Biochemist: What is the target, and where does the binder sit?

Structural biologist: It is a PD-(D/E)XK nuclease family transposase from Eubacteriales, possibly a single domain of it. The binder, a nanobody, sits against a mostly helical patch. All structures and binding effects here are predicted by a model, not measured in a laboratory.

Biochemist: Here are the sequences, numbered sequentially along each chain.

Target: MDVAKEEIVKTEELETRYERYKSILKDLTIMSDVFMRNVFKKRECTEYVLQVIMNKKDLKVIDQVLQKDYKNLQGVQLFWTVARDSEGKQMDVEIQQDNEGASPKRARYHSGLMDMNTLNPGQDFDELPESYVIFITRDDALGYGLPIYHIDRKIEEVSENFKDEAHIIYVNSKKQEDTRIRQTDA

Starting nanobody: EVQLQASGGGLVQAGGSLRLSCAASGSNFHMISSAWYRQSPGKERELVAKSFFARTTYADSVKGRFTISNDAAKNTVDLQMNSLKPEDTAVYYCNAEVFIESDDDYTDADVWGQGTQVTVSS

Predicted structure:
């Protein structure tokens, strides 16, 4: 086990983040599974969900495509929904009923495929928009008992974010009472 | 098919309280939003309160006095009306936007209940 990973979980900043995540995610935990399957049919609902996940009440969705087809070398990969906000960020939102559909490598693949299909011929790589791959899962897919996870690449030698503006978010949509408050029952 | 049934209206003295209730019934549906509207004689129907997920919004004329609440387990949406004024006299209508599951498809529908009269005497 990586000692730095355990220390990150136990930092004094975690308690502050915990209270912030608790407040942010309570709105999300009232969503039923059926809402989650249908929420992205309406832009207003997509915008609400993203405002909650991103903790940004003024986030405005300006474009959204349901069942977005992204081409790979062999054919087409179907994304659940892809939204773009007013700041130009691209957000792939995937609703996954089981943990197998939300593997870290699938998140990596979606991120790469989104980039491949975003740049037009002749555009500079610096024109890539900031991107998010967001998995909303029924259970805690990563298994550390948190309601939300933010994954970014770091430069290990200096412990700084790589700043490639490619983000992955996992959202555990199970009731927080089941995942966080069990210590009194243990 | 989804139906809404509004109840709880009646006659009340100014300064009093009433609680309206709207019960949704049907099979294979889920509420996206719920709302209460009202219509006074000679005026257009106006939004009173809306619940969209955990967010609520209120008409300025009722802020601080009215509270919308929902119970997903009972499929109800209630409007608690306090400090009632004669100008709150109206027919109140509940409304919901729902997803309905049928066969391989999901459809959304905008559903309205019957009106319930609220009369506030001075």
């Amino acid at each position: 086990m990586d000692v730095a990973k355990e220390e990150i979980v136990k930092t004094e900043e975690l308690e502050t983040r915990y209270e912030r995540y608790k407040s942010i995610l309570k709105d999300l935990t009232i969503m039923s599974d059926v809402f989650m399957r249908n929420v992205f049919k309406k832009r207003e609902c997509t915008e609400y969900v993203l405002q909650v996940i991103m903790n940004k009440k003024d986030l405005k969705v300006i474009d959204q495509v349901l069942q977005k087809d992204y081409k790979n070398l062999q054919g087409v990969q179907l994304f659940w929904t892809v939204a773009r906000d007013s700041e130009g960020k691209q957000m792939d939102v995937e609703i996954q009923q089981d943990n197998e559909g939300a593997s870290p490598k699938r998140a990596r693949y979606h991120s790469g495929l989104m980039d491949m299909n975003t740049l037009n011929p002749g555009q500079d790589f610096d024109e890539l928009p900031e991107s998010y791959v967001i998995f909303i899962t029924r259970d805690d897919a990563l298994g550390y008992g948190l309601p939300i996870y933010h994954i970014d690449r770091k430069i290990e030698e200096v412990s700084e974010n790589f700043k490639d503006e490619a983000h992955i978010i996992y959202v555990n949509s199970k009731k927080q009472e089941d995942t966080r408050i069990r210590q009194t029952d243990a | 098919e989804v139906q809404l049934q509004a109840s709880g209206g009646g006659l009340v003295q100014a300064g009093g309280s009433l609680r309206l209730s709207c019960a949704a019934s049907g099979s294979n549906f889920h509420m996206i939003s719920s709302a209460w509207y009202r219509q006074s004689p000679g005026k257009e129907r106006e939004l009173v309160a809306k619940s969209f997920f955990a967010r609520t919004t209120y008409a300025d004329s009722v802020k601080g006095r009215f509270t919308i609440s929902n119970d997903a387990a009972k499929n109800t949406v209630d409007l608690q009306m306090n400090s009632l004024k004669p100008e709150d006299t109206a027919v109140y209508y509940c409304n919901a936007e729902v997803f309905i599951e049928s066969d391989d498809d999901y459809t959304d529908a905008d559903v309205w209940g019957q009106g319930t009269q609220v009369t506030v005497s001075s």

Each round alters the running best, initially this nanobody. What do the binder mutations F52M and R55A, both in CDR2, do?

Structural biologist: Computed binding goes down. Binder F52 lies against target E44, C45 and Y48, while R55 touches Y48 and hydrogen-bonds to Q51. The variant cannot be placed reliably, and the two effects cannot be separated.

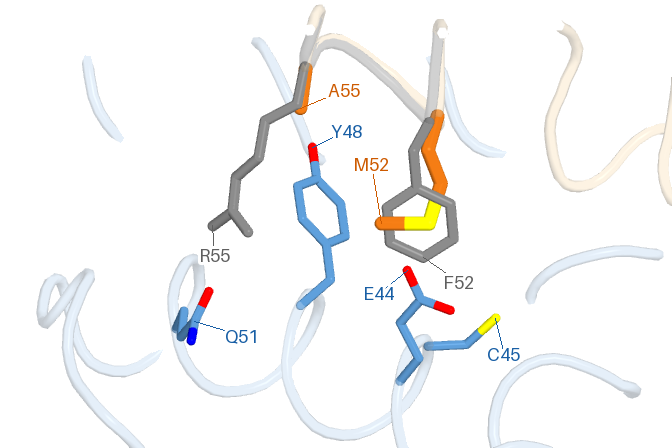
F52M and R55A overlaid on the earlier pose near target E44, C45, Y48 and Q51, with old side chains gray, new ones orange and target residues blue. Dashes in these pictures mark polar contacts in a single prediction; the discussion ignores those that don't recur across predictions.

Biochemist: And R55G alone?

Structural biologist: Again computed binding goes down, and the placement is uncertain. Glycine has no side chain to reach target Y48 or Q51, and it may also loosen the loop.

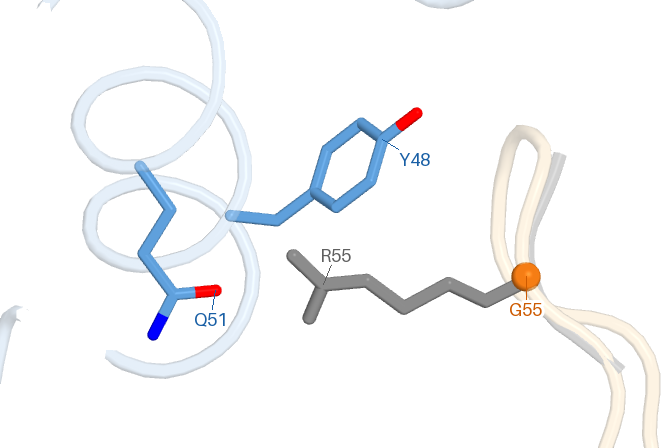
R55G overlaid on the earlier pose, beside target Y48 and Q51.

Biochemist: What about I32F in CDR1?

Structural biologist: Computed binding goes up, making this the running best. The isoleucine touches target F35, whereas the phenylalanine reaches K42 and C45. The larger ring plausibly fills that space better, although binder E97 loses its salt bridge to K42.

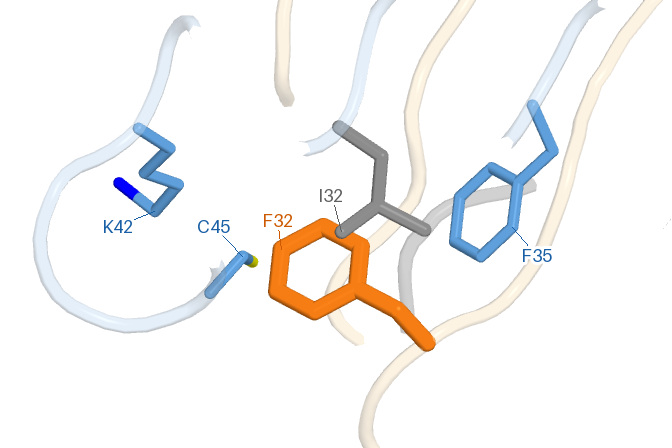
I32F with target F35, K42 and C45.

Biochemist: Then F32E at the same position?

Structural biologist: That sends computed binding sharply down, with no dependable pose. A charged group probably substitutes poorly for a ring resting against target C45 and K42.

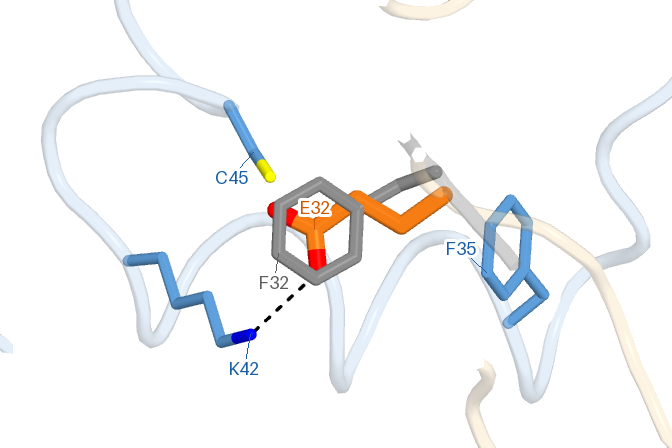
F32E with target F35, K42 and C45.

Biochemist: How do A54S in CDR2 and T107V in CDR3 fare together?

Structural biologist: Computed binding holds about level, so neither is kept. Binder A54 already hydrogen-bonds through its backbone to target D27 and Y48, and serine bonds to the same partners, though the pose shifts. Position 107 makes no lasting contact either way.

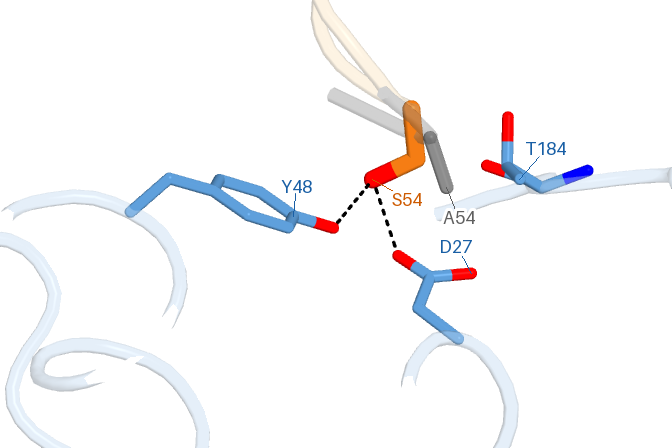
A54S with target D27, Y48 and T184.

Biochemist: What happens with D108Y in CDR3?

Structural biologist: Computed binding hardly moves, and the aspartate stays. Its salt bridge to target K42 gives way to a tyrosine lying against that lysine, while binder F32 loses touch with K42. The exchange appears roughly even.

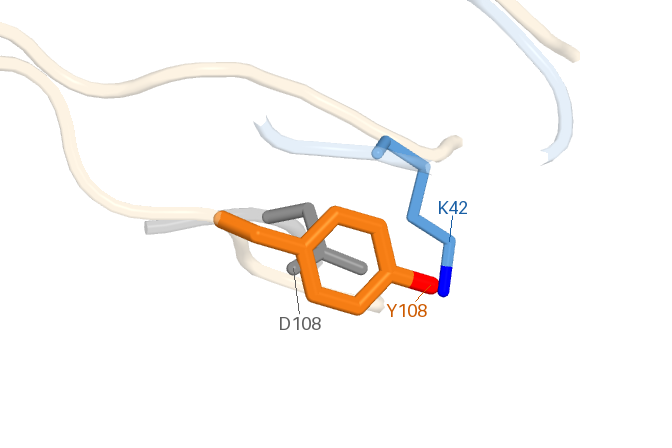
D108Y beside target K42.

Biochemist: And A54P with Y106R?

Structural biologist: Computed binding goes down steeply, and the model finds no convincing arrangement. Proline restricts the backbone where binder A54 bonds to target D27 and Y48. Arginine replaces a CDR3 ring that rests on target V34 and N38. Either could be responsible.

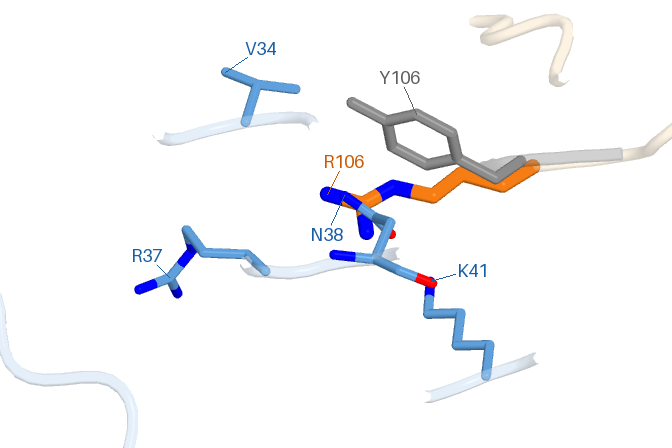
Y106R overlaid on the earlier pose, near target V34, R37, N38 and K41.

Biochemist: What comes of N28T and H30L in CDR1?

Structural biologist: Up goes computed binding, and both join the running best. Binder H30 touches target F35, while leucine covers both V34 and F35, a natural match for two nonpolar side chains. Position 28 has no stable contact before or after. Still, the mutations arrive together and the pose shifts, so leucine cannot take sole credit.

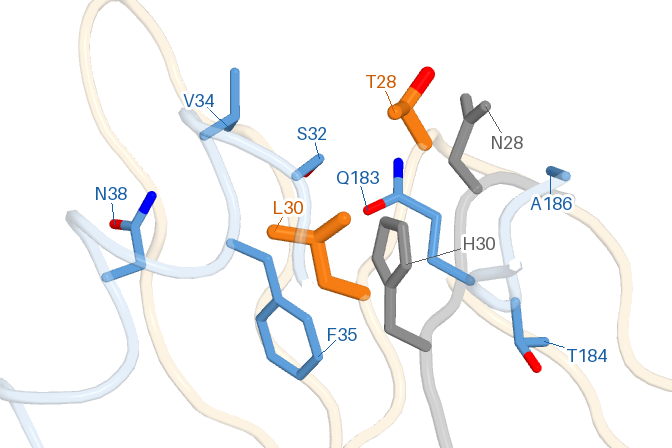
H30L and N28T with target residues including V34, F35 and N38.

Biochemist: What does F32E do in this background?

Structural biologist: Computed binding goes down by a wide margin. The glutamate forms a salt bridge with target K42 and still touches C45, but it loses the ring's contact with F35 and sits near the like charge of E44. Binder K50 and E97 also gain salt bridges, to target E44 and K42 respectively. These charge pairs apparently cannot make up for the ring.

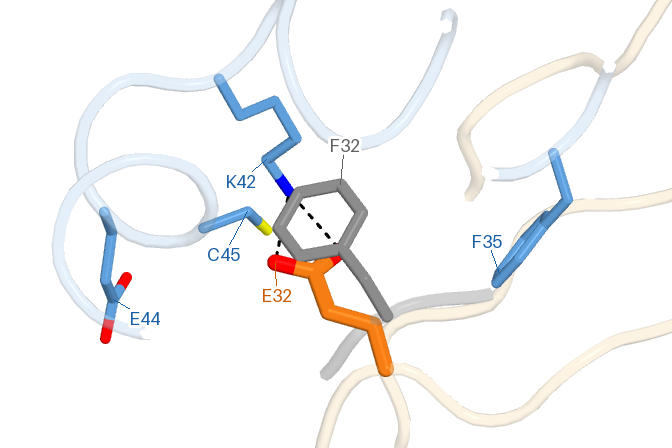
F32E with target F35, K42, E44 and C45.

Biochemist: How about S34M in CDR1?

Structural biologist: Computed binding is essentially unchanged, so serine remains. Neither residue holds a contact with the target. Elsewhere, target C45 trades binder F52 for F99 as a neighbor.

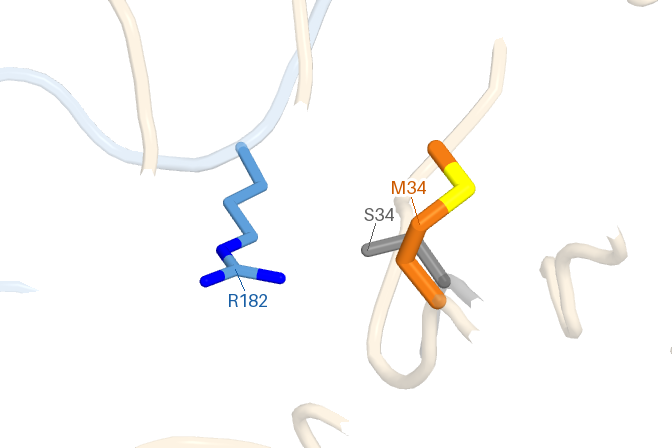
S34M with target R182.

Biochemist: And M31Q in the same binder loop?

Structural biologist: It leaves computed binding about where it is and is not carried forward. Both side chains only graze target F35. Binder F29 picks up a contact with target R182, to no evident benefit.

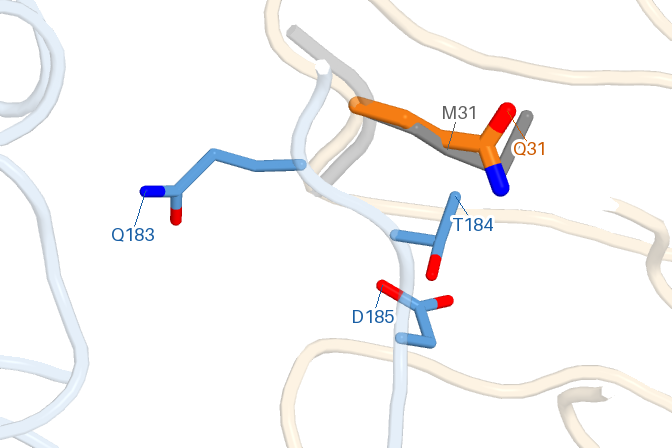
M31Q with target Q183, T184 and D185.

Biochemist: What is the effect of F53H in CDR2?

Structural biologist: Computed binding goes down heavily, and the pose becomes unreliable. Binder F53 nestles among target M31, F35, V39, C45 and Y48. Histidine is aromatic too, but smaller and more polar, which probably suits this hydrophobic pocket badly.

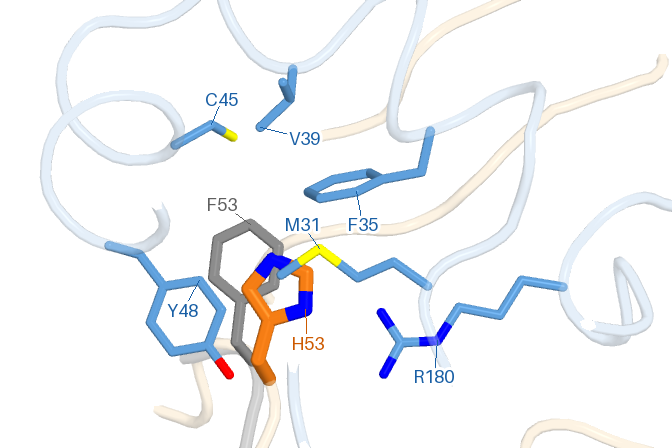
F53H with target M31, F35, V39, C45, Y48 and R180.

Biochemist: And its neighbor, with F52Y?

Structural biologist: With tyrosine, computed binding goes down. It keeps the contact with target Y48 and hydrogen-bonds to the backbone of E44, but no longer lies against E44 and C45. Binder D108 also loses its close fit against target K42. The hydroxyl may displace the ring, a cost that new contacts from binder F29 and A54 do not seem to repay.

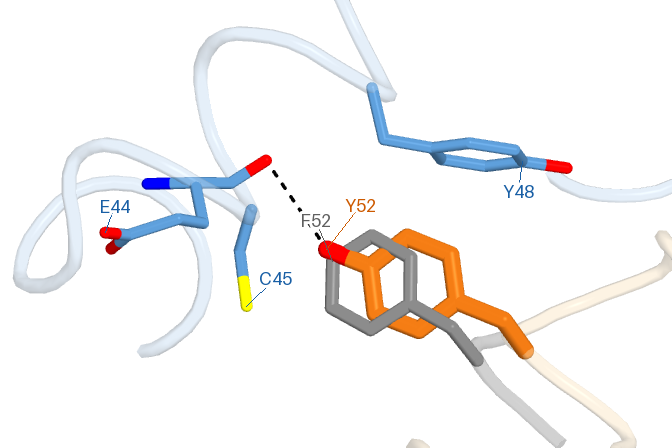
F52Y with target E44, C45 and Y48.

Biochemist: What does D108Y do now that the binder carries T28 and L30?

Structural biologist: This time computed binding goes up, and the variant becomes the running best. Tyrosine again gives up the salt bridge and lies along target K42. Binder F99 gains contact with target K41, while F32 loses K42 and F52 loses C45. The pose shift that came with the CDR1 pair may explain the different outcome, but the contacts do not settle it.

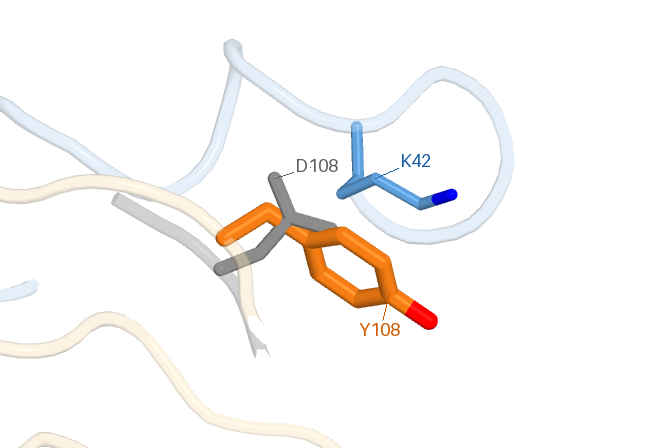
D108Y beside target K42.

Biochemist: What about F32R with F53V?

Structural biologist: Computed binding goes a long way down, with no trustworthy placement. Arginine puts a charge where binder F32 meets target F35 and C45, and valine is probably too small for the pocket that F53 fills. Their separate costs are unknown.

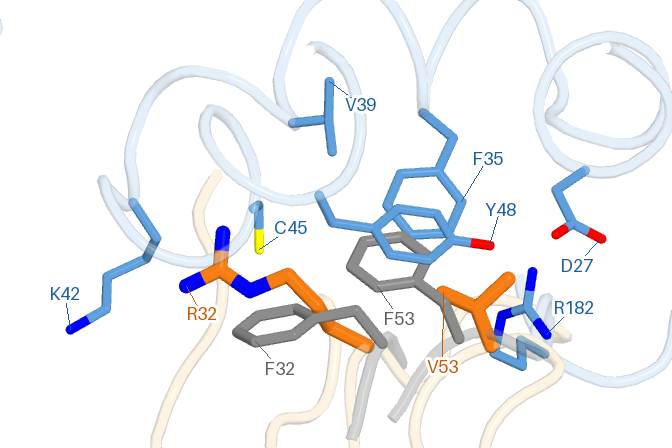
F32R and F53V overlaid on the earlier pose, near target residues including F35, V39, C45 and Y48.

Biochemist: And R55N?

Structural biologist: Computed binding stays much the same, so arginine is retained. Asparagine loses the hydrogen bond to target Q51 and only brushes Y48. That bond therefore looks dispensable here, and the earlier drop with glycine may owe more to loop flexibility.

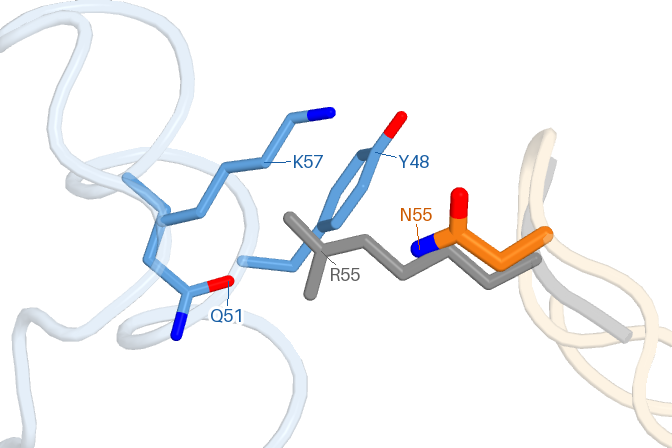
R55N with target Y48, Q51 and K57.

Biochemist: Which design is best overall?

Structural biologist: The one carrying N28T, H30L, I32F and D108Y. Its computed binding is far above the starting nanobody's, though the predicted interface is only moderately certain.

Final nanobody: EVQLQASGGGLVQAGGSLRLSCAASGSTFLMFSSAWYRQSPGKERELVAKSFFARTTYADSVKGRFTISNDAAKNTVDLQMNSLKPEDTAVYYCNAEVFIESDDDYTYADVWGQGTQVTVSS

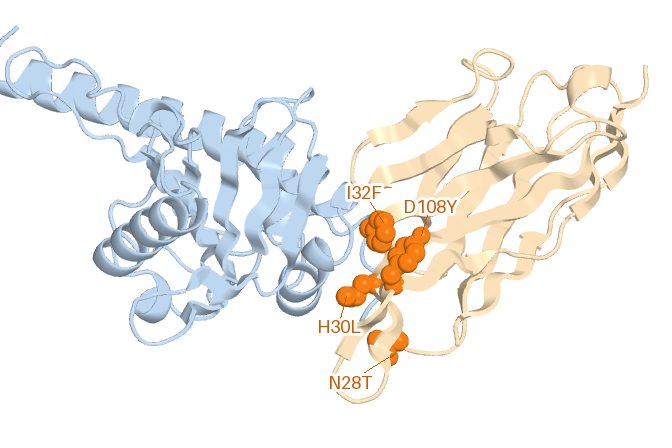
The final complex, with the target pale blue, the binder pale orange and side chains that differ from the start as orange spheres.

Biochemist: So what does this target want from a binder?

Structural biologist: The predictions favor nonpolar and aromatic side chains against its helices. Binder F53 fills the pocket of target M31, F35, V39, C45 and Y48. Beside it, phenylalanine is preferred at binder position 32, against target F35 and C45, and at 52, against E44 and Y48. Binder L30, introduced with T28, covers target V34 and F35. In CDR3, F99 and Y106 line the target stretch around N38 and K41, and tyrosine at 108 suits target K42, though its advantage appears only with T28 and L30 present.

There is more freedom at binder positions 31 and 34, and serine at 54 with valine at 107, or asparagine at 55, is tolerated. The predictions argue against glutamate at 32, even with a salt bridge, and against histidine at 53, tyrosine at 52 and glycine at 55. They also disfavor the pairs F52M with R55A, A54P with Y106R, and F32R with F53V.